# Side chains at the interface of a nanobody and a DUF424 protein

The starting design is a 120-residue nanobody set against a DUF424 domain-containing protein from Methanomassiliicoccales. All structures and binding outcomes here come from computational prediction, not measurement.

Target: MSDIRVKVHRRGGDVLIAACDSDLVGRKLMEGELRLEVSDEFYGGDRGNEEMLLNRLAMATMANLVGVNVCRIAAEHDFIDRECVMTIEGVPHAQMVRY

Starting nanobody: EVQLVESGGGVVQPGGSLRLSCAASGFTSMGFQMYWYRQAAGIERELIAFIMYNGNAHYVDSVKGRFTISRDNSENTMYLQMNSLRAEDTGLYYCAKLDLYFGGGYEVIWGQGTLVTVSS

Computed backbone of the complex, before any changes:
């Protein structure tokens, strides 16, 4: 059972899913020039599980994913390529854009 | 804050080549991932390629093997090398960035576009 947070952001025709492992909410990650804040405002949506994340990703035009669990789930179901996952302070991060 | 400016478009015959540039300026510049889109007349913009901070790149099938995306992080510039151009590649080419602000906001930042015309 995954403990994750998922928030839907809509802007024009885009549907962006912000999802992260729950324990990451509030973290500020910095490595070199890369910066990522896992803010409650952007990532602090509904608590959920793998099924909810997959349903949200299926409707998304874009997604921001932070954490071992959300990145693993997305990669296992071919929403992202494993080679497109980078780490910041050892935390996996990926951006999905629907082709 | 962030501005993207494309250049390098022009008129070329089928089979020809062009190299597009996308110069980024302002706070945070290019960031994690940068995108190339194109828009033909009467059609919605379509993603054609993207490149990650570490240089890994991905392409849609219609351009794979013909287009190469690259980036120079020290110069805040992204490139699109287009080879074996076809009439259907004609369109306005945009670079884009998904900007994540501190505080969790986001915005898609678009350039103004550079026109590529492939004519027989």
């Amino acid at each position: 059972m995954s403990d994750i947070r998922v928030k839907v952001h809509r802007r024009g025709g885009d549907v962006l899913i912000a999802a992260c492992d729950s324990d990451l909410v509030g973290r500020k990650l910095m490595e070199g020039e890369l910066r990522l804040e896992v803010s409650d405002e952007f990532y602090g949506g509904d608590r959920g599980n793998e099924e909810m994340l997959l349903n949200r990703l299926a409707m998304a035009t874009m997604a921001n994913l932070v954490g071992v669990n959300v990145c693993r789930i997305a990669a296992e179901h071919d929403f992202i390529d494993r080679e497109c996952v980078m780490t910041i302070e050892g935390v996996p991060h990926a951006q999905m854009v629907r082709y | 804050e962030v501005q993207l400016v494309e250049s390098g478009g022009g008129v070329v015959q089928p089979g020809g080549s062009l190299r597009l540039s996308c110069a980024a300026s302002g706070f945070t510049s290019m960031g994690f991932q940068m995108y190339w889109y194109r828009q033909a007349a009467g059609i919605e913009r379509e993603l054609i390629a993207f490149i990650m901070y570490n240089g890994n790149a991905h392409y849609v099938d219609s351009v794979k093997g013909r287009f190469t995306i690259s980036r120079d992080n020290s110069e805040n510039t992204m490139y699109l090398q287009m080879n074996s151009l076809r009439a259907e590649d004609t369109g306005l080419y945009y670079c884009a960035k998904l900007d994540l602000y501190f505080g969790g906001g986001y915005e898609v930042i678009w350039g103004q576009g550079t026109l590529v015309t492939v004519s027989s």

Numbering runs sequentially along each chain, without an antibody scheme.

The nanobody sits mostly on the target's strands. In CDR1, F32 nestles among target L34, L36, I88 and H93, while Q33 and Y35 hydrogen-bond to target Q95. CDR2 covers target C84 and M86, and CDR3 stretches across target R11, L16, F42 and M62.

Each step alters the template, meaning the best design so far, and is compared with it.

## Step 1: F50→V and H58→W

With F50→V and H58→W, predicted affinity worsens. In the template, F50 touches target C84 and Y99, and H58 touches target D81 and C84. The variant cannot be placed reliably, so its contacts offer no explanation. Neither change is kept.

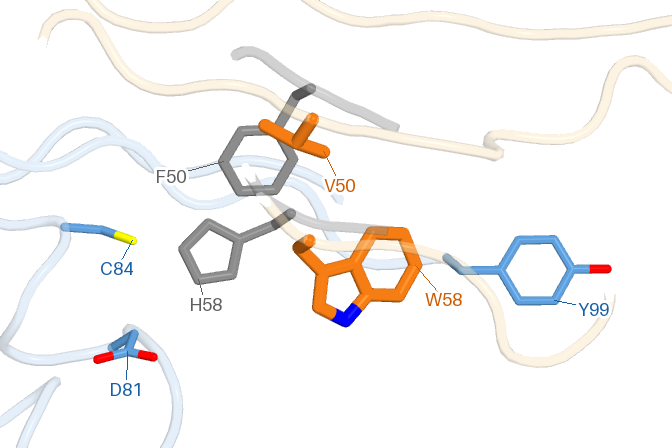
F50→V and H58→W near target D81, C84 and Y99, with old side chains gray, new ones orange and target residues blue. These views use one predicted model apiece and draw its polar contacts as dashes; the text follows the consensus of the predictions, so the two can differ.

## Step 2: Q33→V and G104→E

Under Q33→V and G104→E, modelled binding is impaired. Valine's side chain cannot replace glutamine's hydrogen bond to the target Q95 backbone, and glutamate adds charge where glycine grazes target S39 and F42. Either could matter, but the variant's placement is uncertain. The template stays.

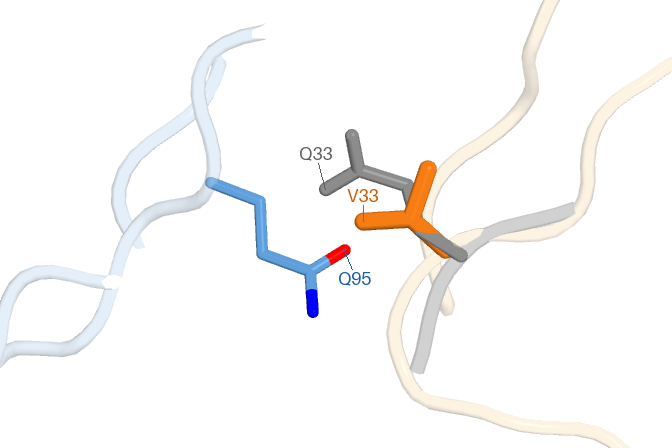
Q33→V beside target Q95.

## Step 3: F32→Q and N54→V

Set against the template, the variant with F32→Q and N54→V is predicted to bind less well and is dropped. No dependable structure emerges. Polar glutamine may suit F32's largely hydrophobic surroundings poorly, though replacing N54, which rests on target M86, could also contribute.

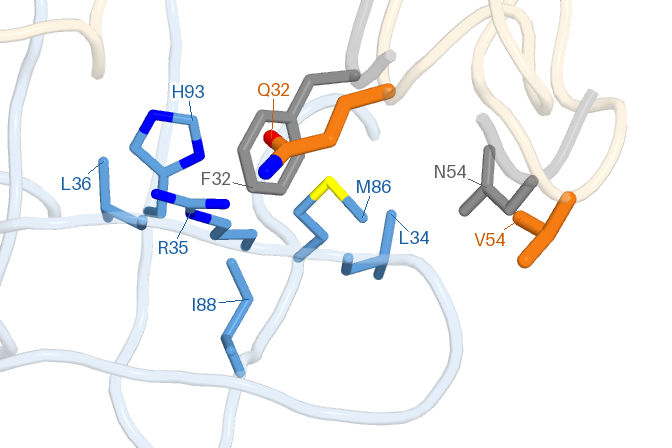
F32→Q and N54→V with target L34, L36, M86, I88 and H93.

## Step 4: L100→I and G104→F

Computed binding strength with L100→I and G104→F is far higher than the template's. L100 touches target F42 and N64, whereas I100 keeps only F42, and F104 finds no lasting partner. Elsewhere, binder Y53 gains a hydrogen bond to the target E33 backbone, and binder F32 trades target L36 and I88 for A94 and Q95.

The local contacts do not explain the gain, which may be indirect. Both changes enter the template.

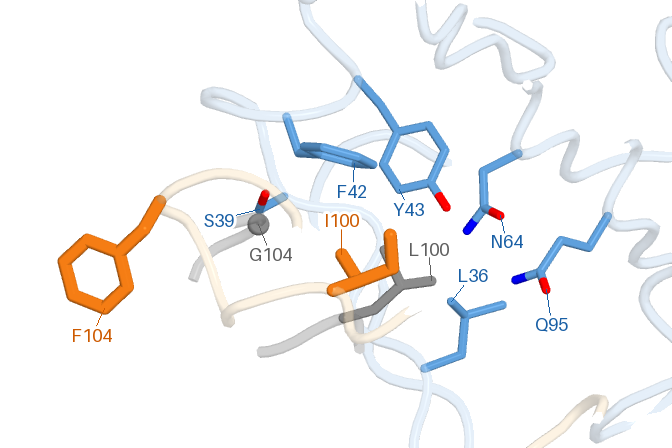
L100→I and G104→F with target L36, S39, F42 and N64.

## Step 5: G31→D and L98→Y

Upon G31→D and L98→Y, the complex is expected to form far less readily. G31 brushes target L34, but D31 holds no consistent contact. L98 lies against target L16 and Q95, while Y98 meets target M62 instead, suggesting that the larger ring does not fit leucine's place. Binder Y53 also loses its hydrogen bond. Both changes are discarded.

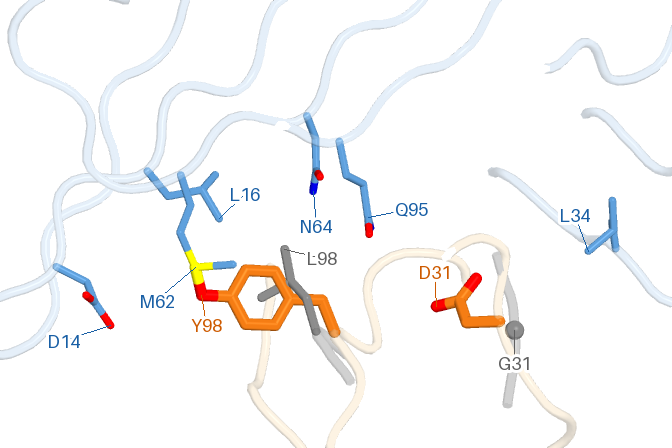
G31→D and L98→Y with target L16, L34, M62 and Q95.

## Step 6: F32→S and H58→Y

Next come F32→S and H58→Y, and predicted affinity falls sharply. The template's F32 contacts target L34, M86, H93, A94 and Q95, while H58 only skims target Y99. Losing the phenyl ring is a plausible cause, but the changes are paired and yield no reliable placement. The template stands.

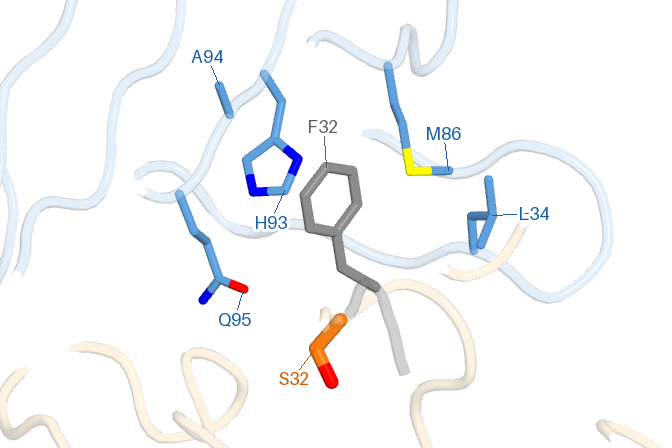
F32→S among target L34, M86, H93, A94 and Q95.

## Step 7: G103→A and Y106→R

Modelled binding under G103→A and Y106→R is severely impaired. Y106 spreads over target H9, R11, L16, F42 and M62. R106 merely grazes target R11, perhaps because like charges repel. A103 loses glycine's light touch on target S39 and E41, and the whole nanobody shifts. Neither change carries forward.

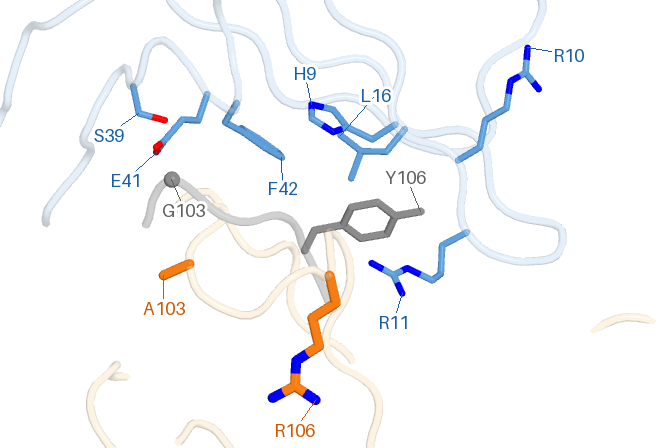
G103→A and Y106→R with target H9, R11, L16, S39, E41 and F42.

## Step 8: M52→D and G105→N

Compared with the template, the M52→D and G105→N variant has far weaker predicted binding and is set aside. M52 rests on target C84, and G105 lightly meets target F42. Burying a charge or losing glycine's flexibility could be costly, though there is no trustworthy structure to check.

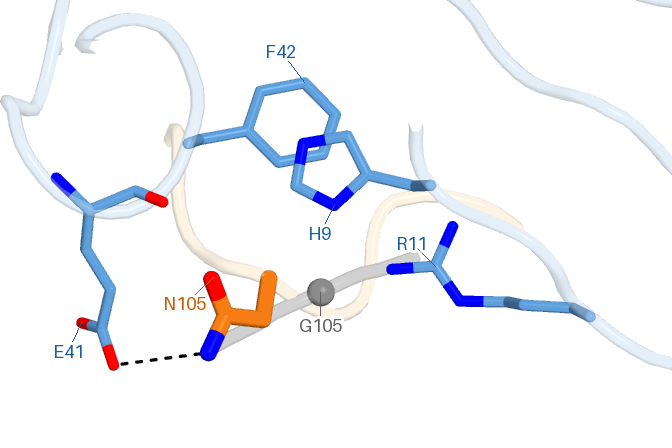
G105→N near target H9, R11, E41 and F42.

## Step 9: Q33→V and Y106→F

Computed binding strength for Q33→V with Y106→F is lower than the template's. V33 still touches target Q95 but loses the hydrogen bond to its backbone. F106 keeps target H9, R11 and L16 and gains D14 and a backbone hydrogen bond to R11, yet lets go of F42 and M62. The losses seem to outweigh the gains, and the template is unchanged.

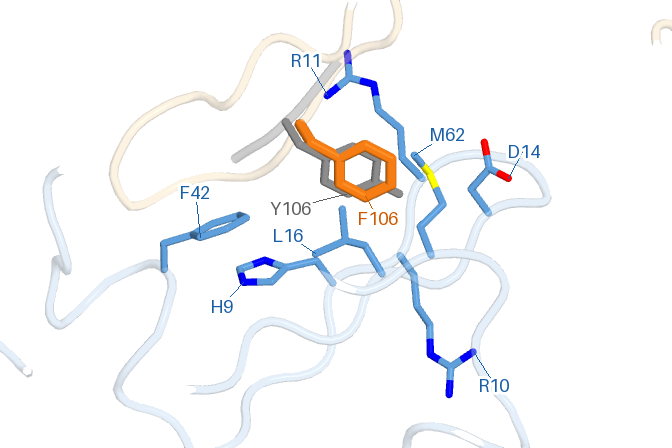
Y106→F with target H9, R11, D14, L16, F42 and M62.

## Step 10: F102→G and V108→W

After F102→G and V108→W, the complex is predicted to form more readily. F102 leans on target E37, whereas G102 just skims target S39, E41 and F42. W108 keeps valine's contact with target M62 and extends to V97, although binder L98 loses target L16. Wider hydrophobic coverage, a more flexible loop or both may help. This variant becomes the template.

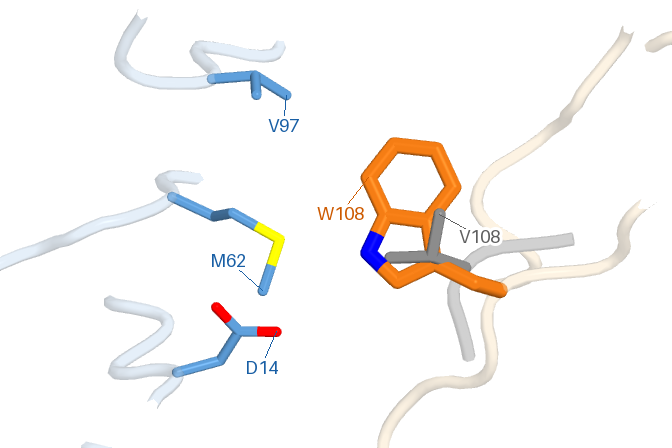
V108→W with target D14, M62 and V97.

## Step 11: F50→W and F104→G

With F50→W and F104→G, predicted affinity improves. F50 touches target C84 in the template, while W50 lies against target Y99, possibly a favorable aromatic pairing. Restoring G104 replaces a ring that has no stable partner with faint contacts to target H9, E41 and F42. Binder F32 also returns to target L36 and I88, leaving M86, A94 and Q95. Both changes are kept.

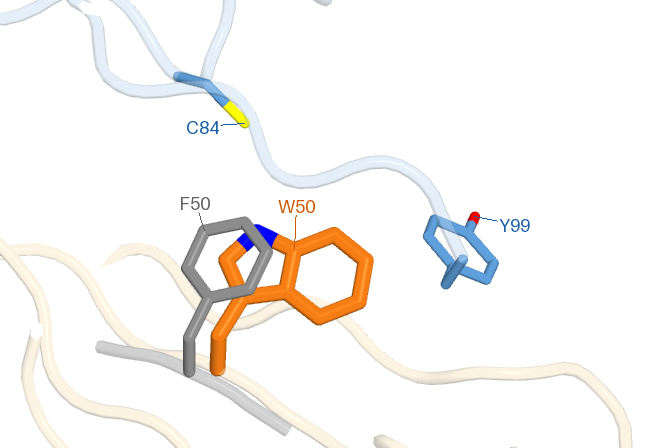
F50→W with target C84 and Y99.

## Step 12: M52→F and Y53→F

Under M52→F and Y53→F, modelled binding is greatly impaired. M52 contacts target C84 and M86, and Y53 contacts target L34 and M86. A rigid ring may not fit where methionine does, or the tyrosine hydroxyl may matter, but the variant's position is too uncertain to tell. The template stays.

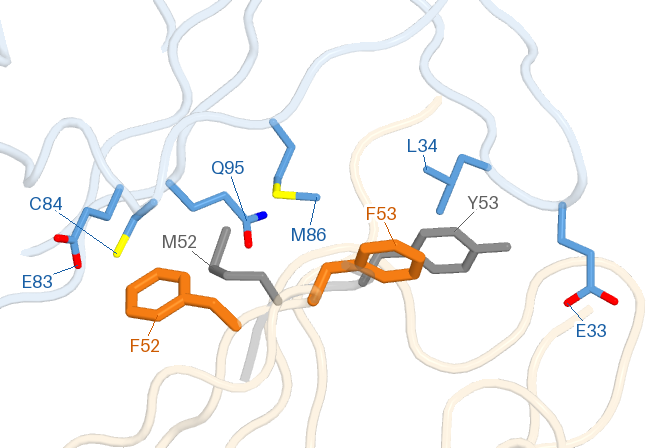
M52→F and Y53→F with target E33, L34, C84 and M86.

## Step 13: Y53→L and H58→M

Against the template, the variant carrying Y53→L and H58→M is far inferior in predicted binding. It gives up one ring on target L34 and M86 and another on target E83 and C84. Flat side chains may suit these spots, though no convincing complex is available to show it. Both changes are dropped.

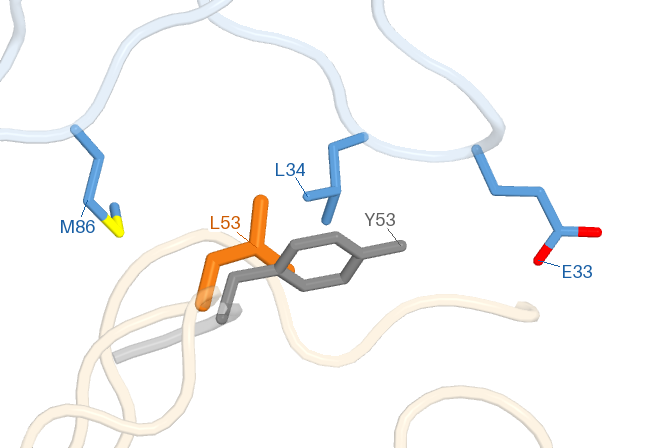
Y53→L with target E33, L34 and M86.

## Step 14: F32→Y and Y106→W

Expected binding strength with F32→Y and Y106→W is far below the template's. Y32 holds target L34 and H93 but loses L36 and I88, perhaps because a hydroxyl is unwelcome there. Binder N56 loses its hydrogen bond to the target E83 backbone. W106 keeps tyrosine's partners and adds target H9 and D14, so extra contacts at one site guarantee little. Neither change is kept.

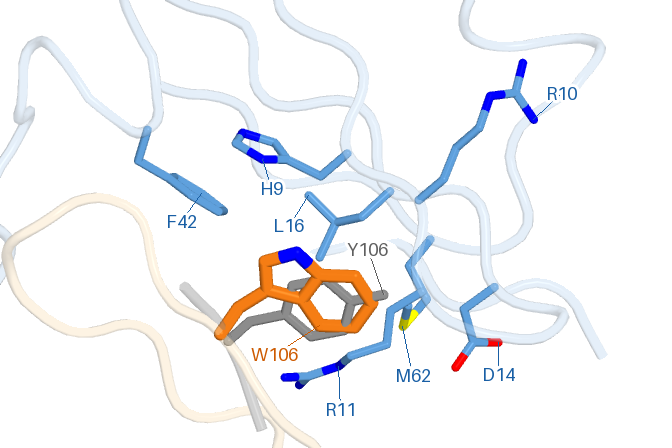
Y106→W with target H9, R11, D14, L16, F42 and M62.

## Step 15: N54→V and I100→F

Upon N54→V and I100→F, the complex is predicted to form less readily. V54 loosens asparagine's contact with target M86. F100 retains target F42 and N64 and reaches L16 and Q95, while binder Q33 and Y35 lose their hydrogen bonds to that glutamine and binder L98 loses touch with it. The larger ring may be crowding a polar site. The template stands.

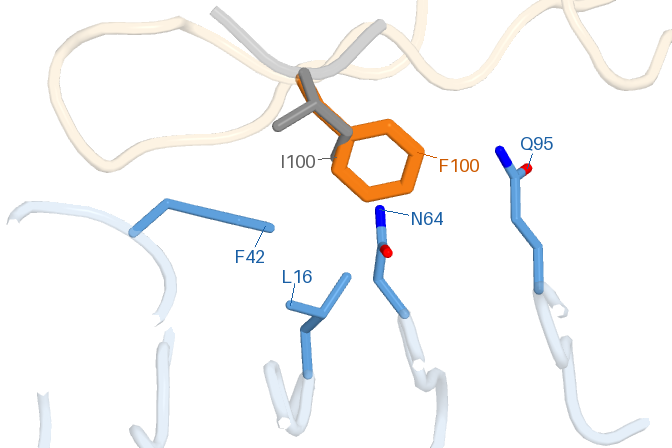
I100→F with target L16, F42, N64 and Q95.

## Step 16: G105→Y and Y106→N

With G105→Y and Y106→N, computed affinity worsens greatly. Like glycine, Y105 makes only glancing contact. N106 keeps target L16 and F42 and hydrogen-bonds to N64, but loses tyrosine's hold on R11 and M62. A new salt bridge from binder E107 to target R11 apparently cannot compensate, and the changes are discarded.

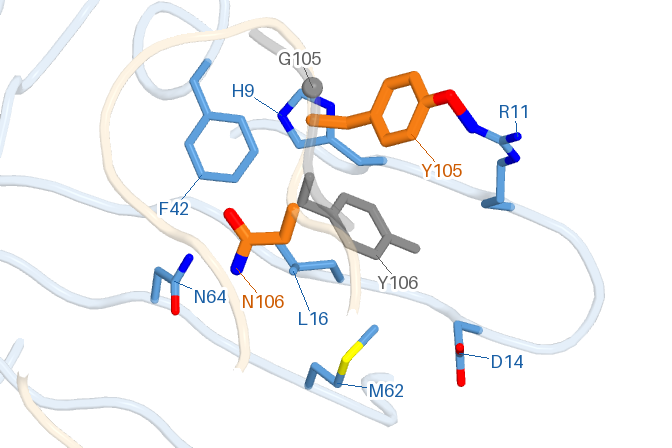
G105→Y and Y106→N with target R11, L16, F42, M62 and N64.

## The design with F50→W, L100→I, F102→G and V108→W

The template from step 11 ranks highest, with a confidently modelled interface and far better predicted binding than the start.

Final nanobody: EVQLVESGGGVVQPGGSLRLSCAASGFTSMGFQMYWYRQAAGIERELIAWIMYNGNAHYVDSVKGRFTISRDNSENTMYLQMNSLRAEDTGLYYCAKLDIYGGGGYEWIWGQGTLVTVSS

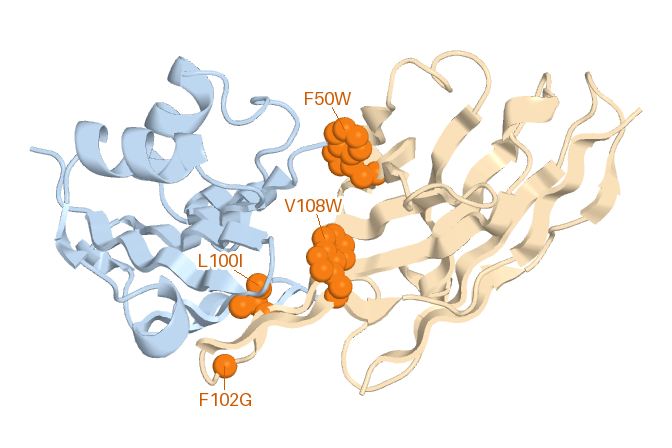
The final complex, with the target pale blue, the binder pale orange and side chains that differ from the start as orange spheres.

## What this target wants

Because the changes come in pairs, preferences at single positions are inferences. The predictions favor aromatic residues on the target's hydrophobic patches: F32 against target L34, L36 and I88, Y53 against target L34 and M86, and Y106 across target R11, L16, F42 and M62. Every variant replacing one of these fares worse, even with a similar ring. Tryptophan appears welcome at binder positions 50 and 108, reaching target Y99 and V97 respectively.

Between these rings, the predictions favor Q33 and Y35 hydrogen-bonding to target Q95, with aliphatic L98 and I100 alongside. They also favor flexible M52 and the H58 ring beside target C84, and glycines at binder positions 102 to 105. They argue against polar groups at binder position 32, a charge such as aspartate at 52 or arginine at 106, and bulky rings at 98 or 100, close to the hydrogen bonds with target Q95.